The target was a stress responsive protein from Pseudomonadota.

Target sequence: MILHIVLFTFKDGYSWQSPAALTAEAKSKDHPSHIQEIIAWMTGRNISDRDIAADFAVAGVFTDQAALQRYRVDPDHHVGATLWAKIATWQIIDIDLSADSCGVEGFHALMAVDSDSQD

Starting minibinder: NSKYDFKLKKLSEEDRERFIRILESMEEAGGPSESAIDALEDLAKDLSDEQKREAYKVLDEEFPFF

In silico complex, binder last:
Amino acid sequence: MILHIVLFTFKDGYSWQSPAALTAEAKSKDHPSHIQEIIAWMTGRNISDRDIAADFAVAGVFTDQAALQRYRVDPDHHVGATLWAKIATWQIIDIDLSADSCGVEGFHALMAVDSDSQD
Amino acid sequence: NSKYDFKLKKLSEEDRERFIRILESMEEAGGPSESAIDALEDLAKDLSDEQKREAYKVLDEEFPFF
């Protein structure tokens, strides 16, 4: 399995106040309902105030490189890709998870940390 | 243009020529300029999903998005 992560940084003149940013975010959130290759999906806005922080992240899990390639050329993905390309720059990383138990279950284990402990 | 003829068989000759011009404009700009993206969106209105997948595969090889 492959973990595909994209970090977006707004170009000058764009922010979460921009209608174009809200449209791009909404389309990224909508990809799982149209793209069969997506096994698991998350998006999120940056909460850091550090200069090195990106503005938005997308992460998806795919069966293999062939599934990821079908996702990248999917017409639905391309709608999202062109929306982001107008307003942001990006960096990607693809991580091969096939050698460990870090797939969808590994991610769920991180999110399933027992919250019964008192704050 | 012969470099793309074999990769863009599903597109009509007219649509292939439009797509190649878009790729050339991206190369000249050093990436996907806003005008090139707009032209691609206009072209895509005339394409089937199968034609889009073929064109986007070539685009991804030349100017990868994400």
């Amino acid at each position: 399995m492959i973990l595909h992560i994209v970090l977006f940084t707004f170009k000058d003149g764009y922010s979460w106040q921009s209608p174009a940013a809200l449209t791009a975010e909404a389309k990224s959130k909508d990809h799982p309902s149209h793209i069969q290759e997506i096994i698991a999906w998350m998006t999120g806005r940056n909460i850091s105030d550090r200069d090195i922080a990106a503005d938005f992240a997308v992460a998806g899990v795919f069966t293999d490189q062939a599934a990821l390639q079908r996702y990248r050329v999917d017409p639905d993905h391309h709608v999202g890709a062109t929306l982001w390309a107008k307003i942001a720059t990006w960096q990607i990383i693809d991580i091969d998870l096939s050698a460990d138990s870090c797939g969808v279950e590994g991610f769920h284990a991180l999110m399933a940390v027992d919250s019964d402990s008192q704050d | 243009n012969s470099k793309y003829d074999f990769k863009l068989k599903k597109l009509s000759e007219e649509d292939r020529e439009r797509f190649i011009r878009i790729l050339e404009s991206m190369e000249e700009a050093g990436g996907p300029s806003e005008s090139a993206i707009d032209a691609l969106e206009d072209l895509a209105k005339d394409l089937s999903d199968e034609q889009k997948r073929e064109a986007y595969k070539v685009l991804d090889e030349e100017f990868p998005f994400f």

Every structure and every verdict on binding here came from computation rather than measurement.

The first mutant, Lys52Arg with Leu59Lys, was predicted to destabilize the complex greatly. On the binder's fourth helix, Lys52 had rested against the target's Pro75, and Leu59 had grazed its His78. Neither replacement kept a steady contact, and the binder's Glu41 lost its salt bridge to target Lys86. The starting design remained the parent sequence.

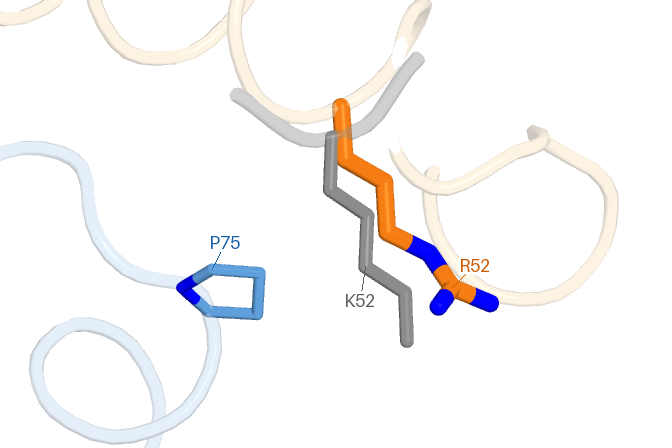
Lys52Arg beside target Pro75, with the old side chain gray, the new one orange and the target's residues blue. Only one of the repeated predictions is pictured each time, with dashes for its possible hydrogen bonds; the description keeps to bonds found in a majority of the models.

Phe6Pro with Pro32Phe gave a stronger predicted hit and became the parent sequence. Binder position 6, in the first helix, made no steady contact either way. In a loop, Phe32 now brushed the target's Trp90, which the proline had not. That aromatic contact may have helped, although the substitutions were not tested separately.

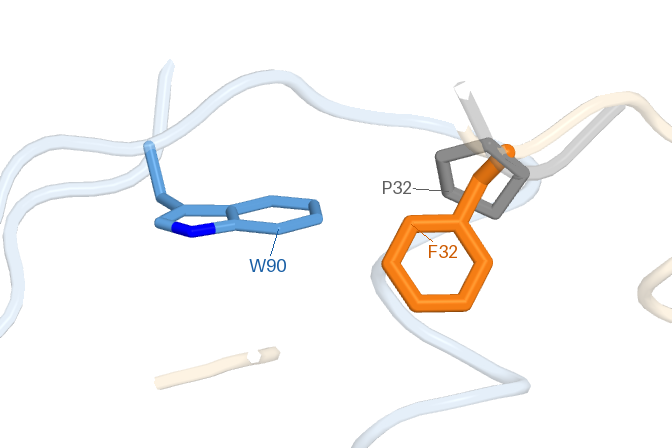
Pro32Phe near target Trp90.

With Glu41Arg and Asp60Glu, predicted engagement faded sharply, and the mutant could not be placed reliably. Glu41, on the binder's third helix, had hydrogen-bonded to target Thr82 and paired with Lys86, while Asp60, on the fourth, had paired with target Arg72. Arginine at 41 would put like charges together, a plausible cause.

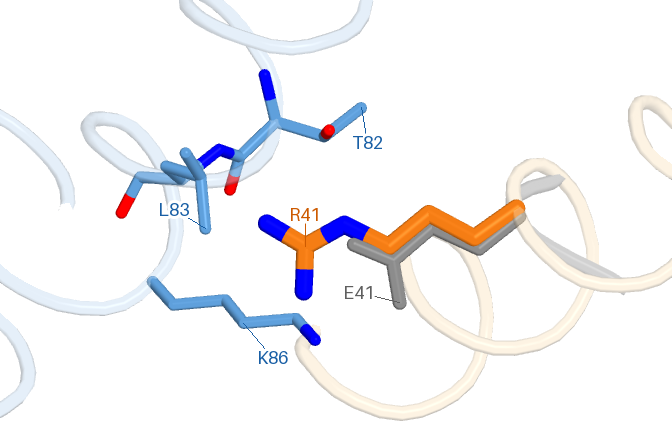
Glu41Arg, laid onto the earlier design's pose, with target Thr82, Leu83 and Lys86.

For Ser2His, Lys10Ile and Ser12Thr together, predicted affinity improved, and all three were carried forward. These positions near the binder's N-terminus had no steady contact with the target before or after. Elsewhere, the binder's Lys57 settled against target Val73, but the contacts did not reveal which substitution mattered.

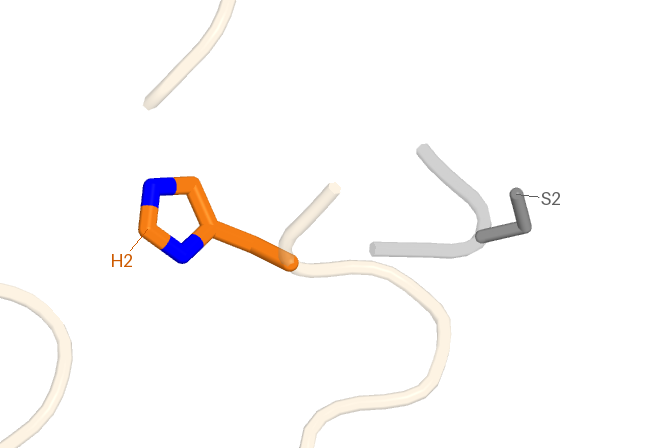
Ser2His, with the old binder laid onto the new pose and no target residue near enough to draw.

The verdict on Glu41Thr, Leu59Val and Asp60Gln was strongly destabilizing for predicted binding, and no trustworthy pose emerged. Besides shortening the binder's Leu59, this mutant removed the acids that had faced target Lys86 and Arg72. Threonine and glutamine can form hydrogen bonds, but neither can replace a salt bridge.

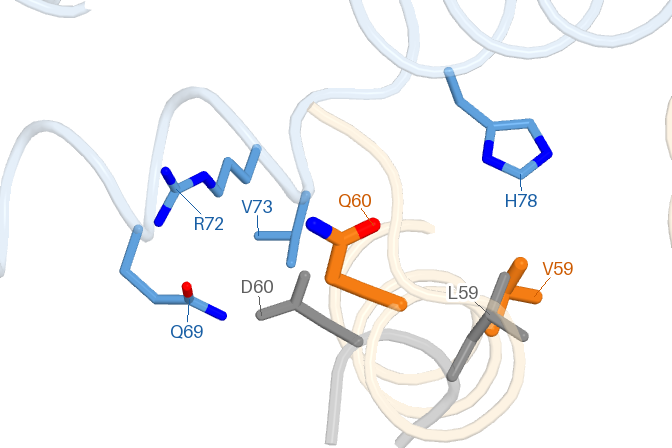
Asp60Gln and Leu59Val with target Gln69, Arg72, Val73 and His78.

Leu59Lys with Phe65Tyr was predicted to destabilize the complex severely, leaving its geometry uncertain. Phe65, in the binder's tail, had nestled among target His78, Ala81, Thr82 and Trp90. An added hydroxyl might fit poorly there, but Lys59 had also appeared in the first mutant, so tyrosine could not be singled out.

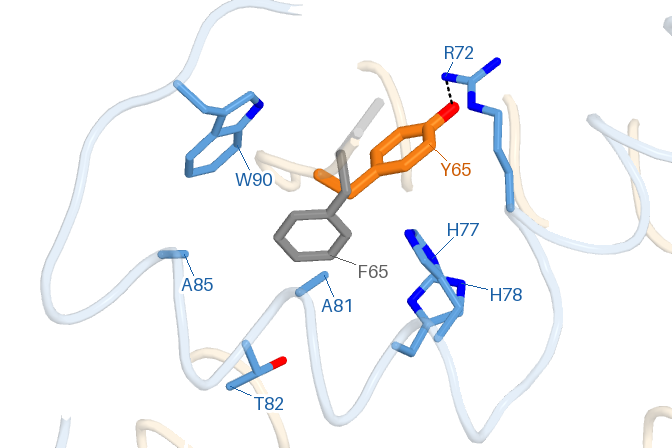
Phe65Tyr among target residues including His78, Ala81, Thr82 and Trp90.

Phe32Asp with Phe66Ile made a far weaker predicted hit. Phe66, the binder's last residue, had filled a pocket between the target's strand residues Val6, Phe8 and Trp90 and its helical His77, Ala81 and Trp84. Isoleucine lost Trp84 and His77, including a backbone hydrogen bond to the latter. The binder's Asp32 and Phe65 also let go of Trp90.

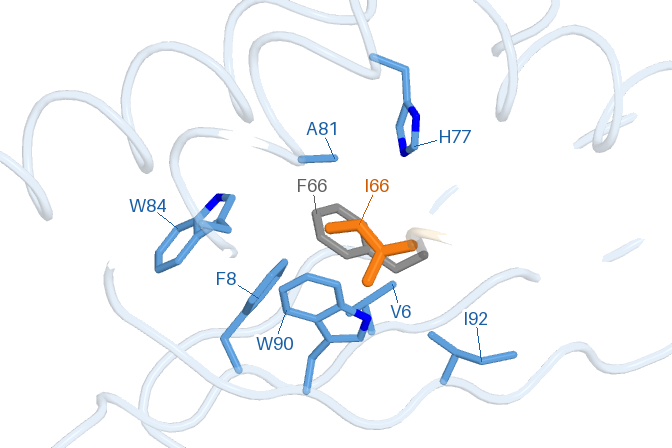
Phe66Ile with target residues including Val6, Phe8, His77, Trp84 and Trp90.

The Asp38Gly, Phe66Leu mutant's predicted engagement fell steeply. Leucine kept the backbone hydrogen bond but no longer packed against target His77 or Trp84, suggesting that it underfilled the pocket. Glycine removed another salt bridge to target Lys86 and may have loosened the binder's third helix.

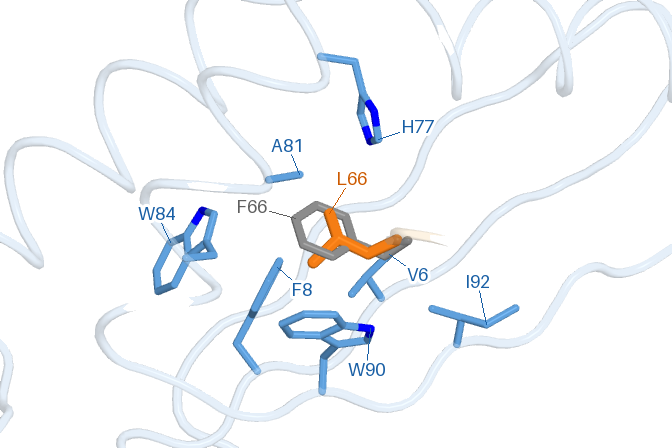
Phe66Leu with target residues including Val6, Phe8, His77 and Trp84.

Predicted affinity was badly compromised by Asp49Asn with Leu59Ala. On the fourth helix, Asn49 still lay against target Pro75, while Ala59 lost the light touch on target His78. The binder's Phe65 also slipped off target Thr82. These small changes hardly explained the drop, and Leu59 may have been supporting the binder's own fold.

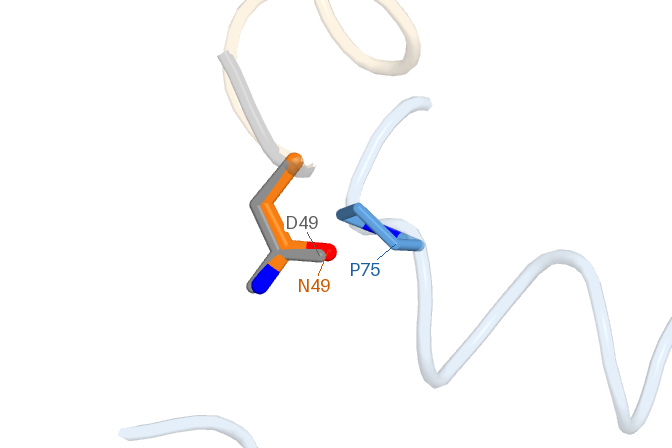
Asp49Asn beside target Pro75.

Lys52Glu with Phe66Val was judged highly destabilizing for predicted binding, with no dependable pose. The first substitution reversed a charge beside target Pro75. The second left a small, branched side chain to fill the pocket that had held a whole ring.

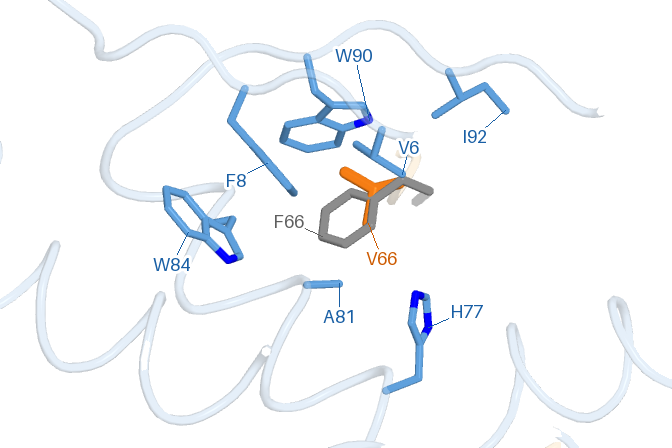
Phe66Val with target residues including Val6, Phe8, Trp84 and Trp90.

Phe32Met and Phe65Gln together greatly destabilized the modelled complex. Both of the original rings had leaned on target Trp90, and neither replacement did. Gln65 only skimmed target Arg72, His77 and Ala81, as one might expect of a polar amide offered a largely nonpolar surface.

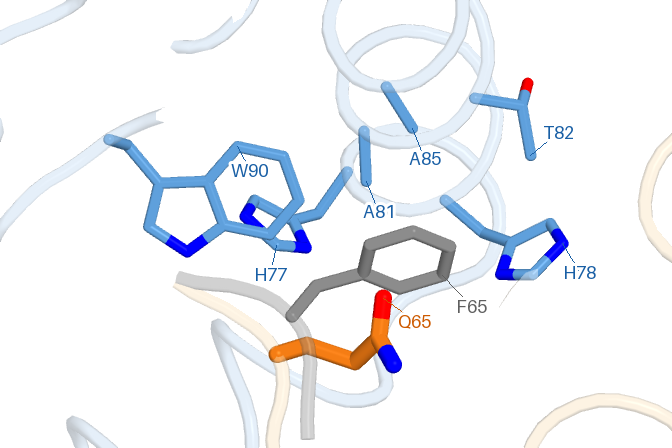
Phe65Gln with target residues including His77, Ala81 and Trp90.

Thr12Ser with Phe65Pro was a much weaker predicted hit and could not be positioned with confidence. Serine merely restored the starting residue at a binder position with no steady contact. Proline was therefore the likelier cause, since it removed the ring from target Ala81 and Trp90 and constrained the tail's backbone.

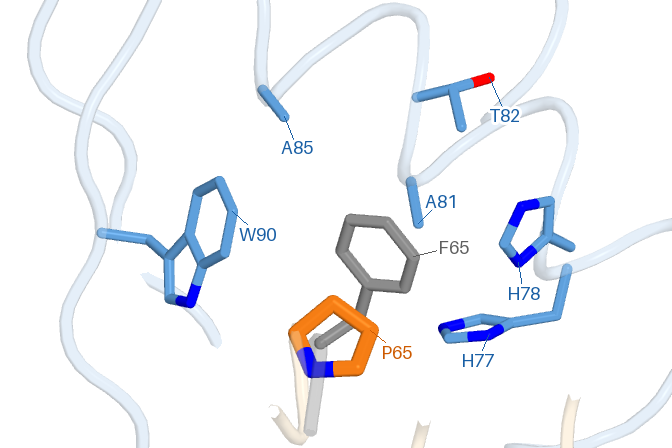
Phe65Pro with target residues including His78, Ala81 and Trp90.

With Ile37Asp and Phe65Val, predicted engagement dropped heavily. Ile37, on the third helix, had covered target Thr82, Ala85 and Lys86. Aspartate kept only Thr82 and formed no salt bridge with the lysine, while the binder's Glu41 lost its own. Val65 retained target Ala81 and Trp90 but gave up His78 and Thr82, so both nonpolar patches shrank.

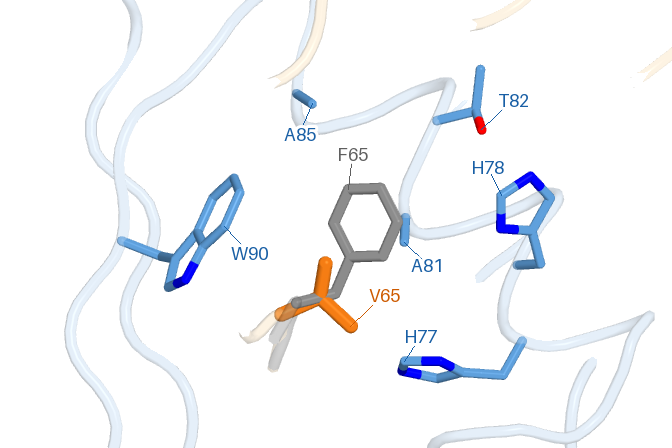
Phe65Val with target residues including His78, Ala81, Thr82 and Trp90.

For Asp49Ser, Tyr56Leu and Phe66Leu, predicted affinity was severely compromised, and no reliable pose remained. Tyr56, on the fourth helix, had spanned target Val73, Pro75 and His78, with Asp49 also meeting Pro75. Shrinking both, along with the binder's terminal ring, probably weakened two anchoring regions at once.

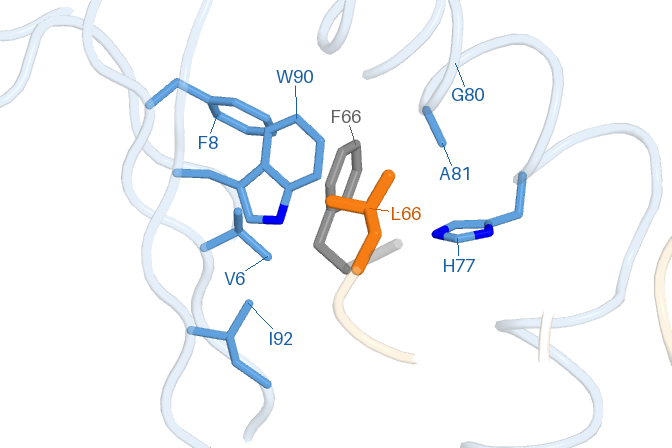
Phe66Leu with target residues including Val6, Phe8, His77 and Trp90.

The verdict on Tyr56Phe, Asp60Tyr and Phe65Leu was strongly destabilizing for predicted binding, again without a credible pose. Asp60 had held target Arg72 by a salt bridge and Gln69 by a hydrogen bond, and tyrosine brought bulk without charge. Losing the binder's hydroxyl at 56 and its ring at 65 may have added to the cost.

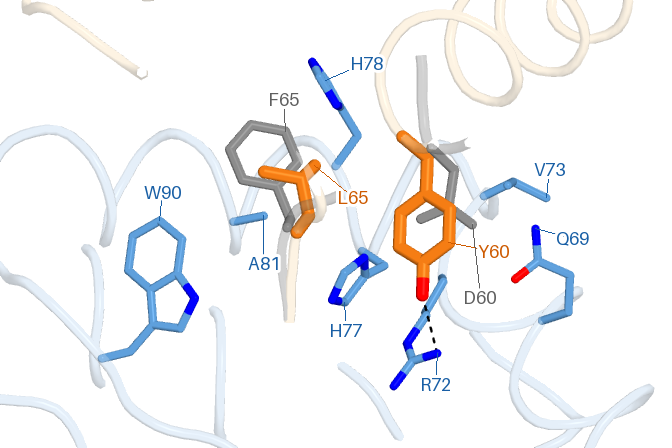
Phe65Leu and Asp60Tyr with target residues including Gln69, Arg72, Ala81 and Trp90.

Tyr56Thr with Phe66Tyr was predicted to destabilize the complex greatly, and its placement was unresolved. Threonine was probably too short to span target Val73, Pro75 and His78. Tyrosine kept a ring at 66 but could have pushed a hydroxyl toward the target's nonpolar Val6 and Phe8.

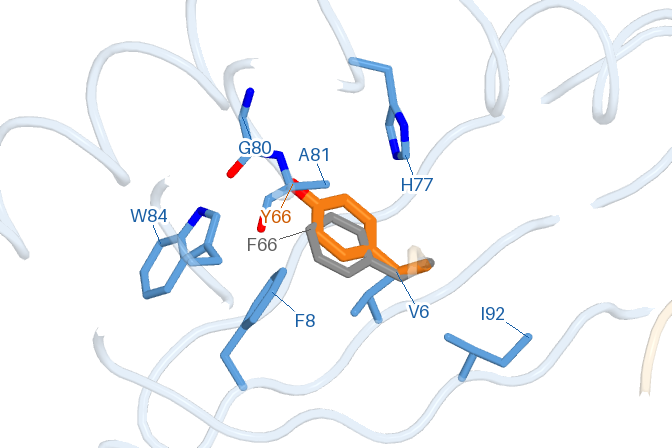
Phe66Tyr with target residues including Val6, Phe8 and Trp84.

Tyr4Asn with Ser25Met gave a stronger predicted hit and became the parent sequence. Neither binder position, one in the N-terminal loop and one in the second helix, steadily touched the target before or after. Methionine generally suits helices better than serine, but the contacts left the gain unexplained.

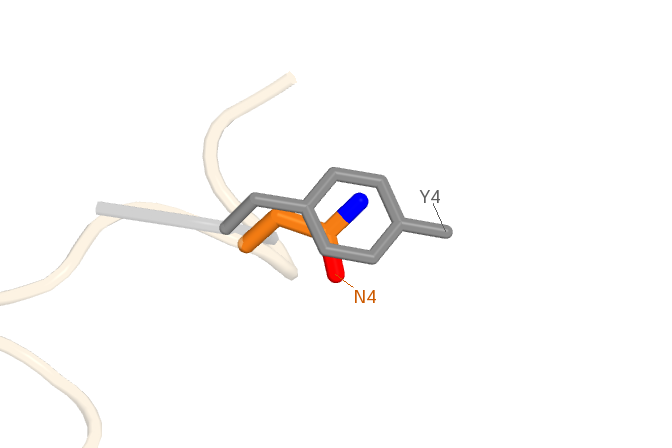
Tyr4Asn, with no target residue near enough to draw.

The Tyr56Met, Lys57Val mutant's predicted engagement faded markedly. Val57 kept the contact with target Val73, while Met56 held Val73 and His78 but lost Pro75. The binder's Phe65 also came away from target His78 and Thr82, hinting that the fourth helix helped to seat the tail.

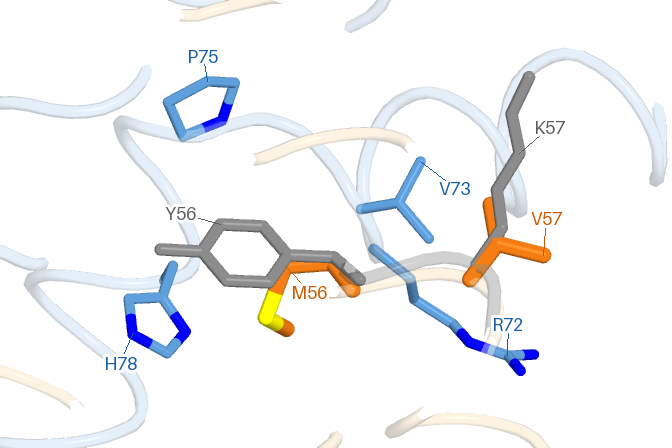
Tyr56Met and Lys57Val with target Arg72, Val73, Pro75 and His78.

With Ile37Val and Tyr56Phe, predicted affinity was compromised, plainly though less severely. Valine, one carbon smaller, lost target Ala85, and phenylalanine, lacking the hydroxyl, lost target Pro75. Even these conservative substitutions seemed to sacrifice useful reach.

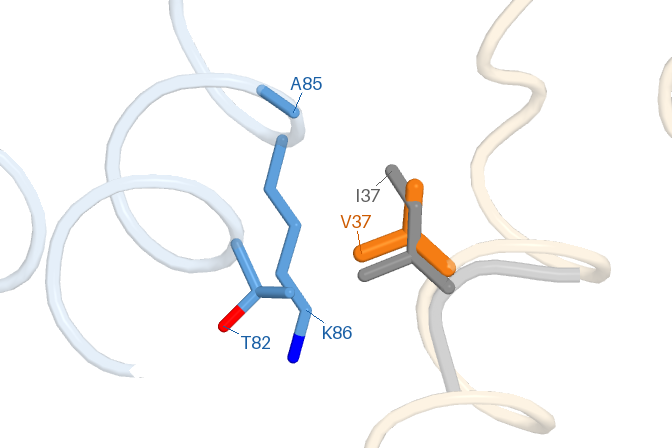
Ile37Val with target Thr82, Ala85 and Lys86.

The best design therefore carried Ser2His, Tyr4Asn, Phe6Pro, Lys10Ile, Ser12Thr, Ser25Met and Pro32Phe. It had a confidently modelled interface and was predicted to bind far better than the start, although only Phe32 among the new residues touched the target.

Final sequence: NHKNDPKLKILTEEDRERFIRILEMMEEAGGFSESAIDALEDLAKDLSDEQKREAYKVLDEEFPFF

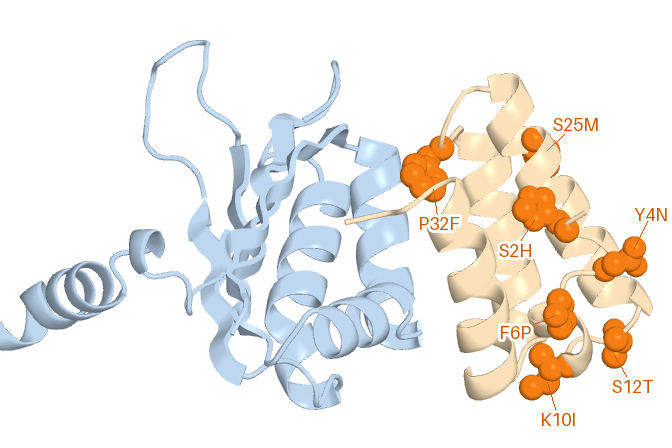
The final complex, with the target pale blue, the binder pale orange and side chains that differ from the start as orange spheres.

Substitutions always came in groups, so the preferences at single positions were inferences. The predictions favored a binder ending in two phenylalanines: Phe66 in the target's pocket around Val6, Phe8, His77 and Trp84, and Phe65 across its His78, Ala81, Thr82, Ala85 and Trp90. They also favored a ring at binder position 32 beside that tryptophan, Tyr56 spanning target Val73, Pro75 and His78, and Ile37 covering target Thr82, Ala85 and Lys86.

Around this core, they favored binder acids at 38 and 41 facing target Lys86 and at 60 facing target Arg72, with the binder's Asp49 and Lys52 kept beside target Pro75 and its Leu59 left intact. They argued against shrinking the nonpolar anchors or making them more polar, removing or reversing those negative charges, and assuming that a similar side chain would serve as well.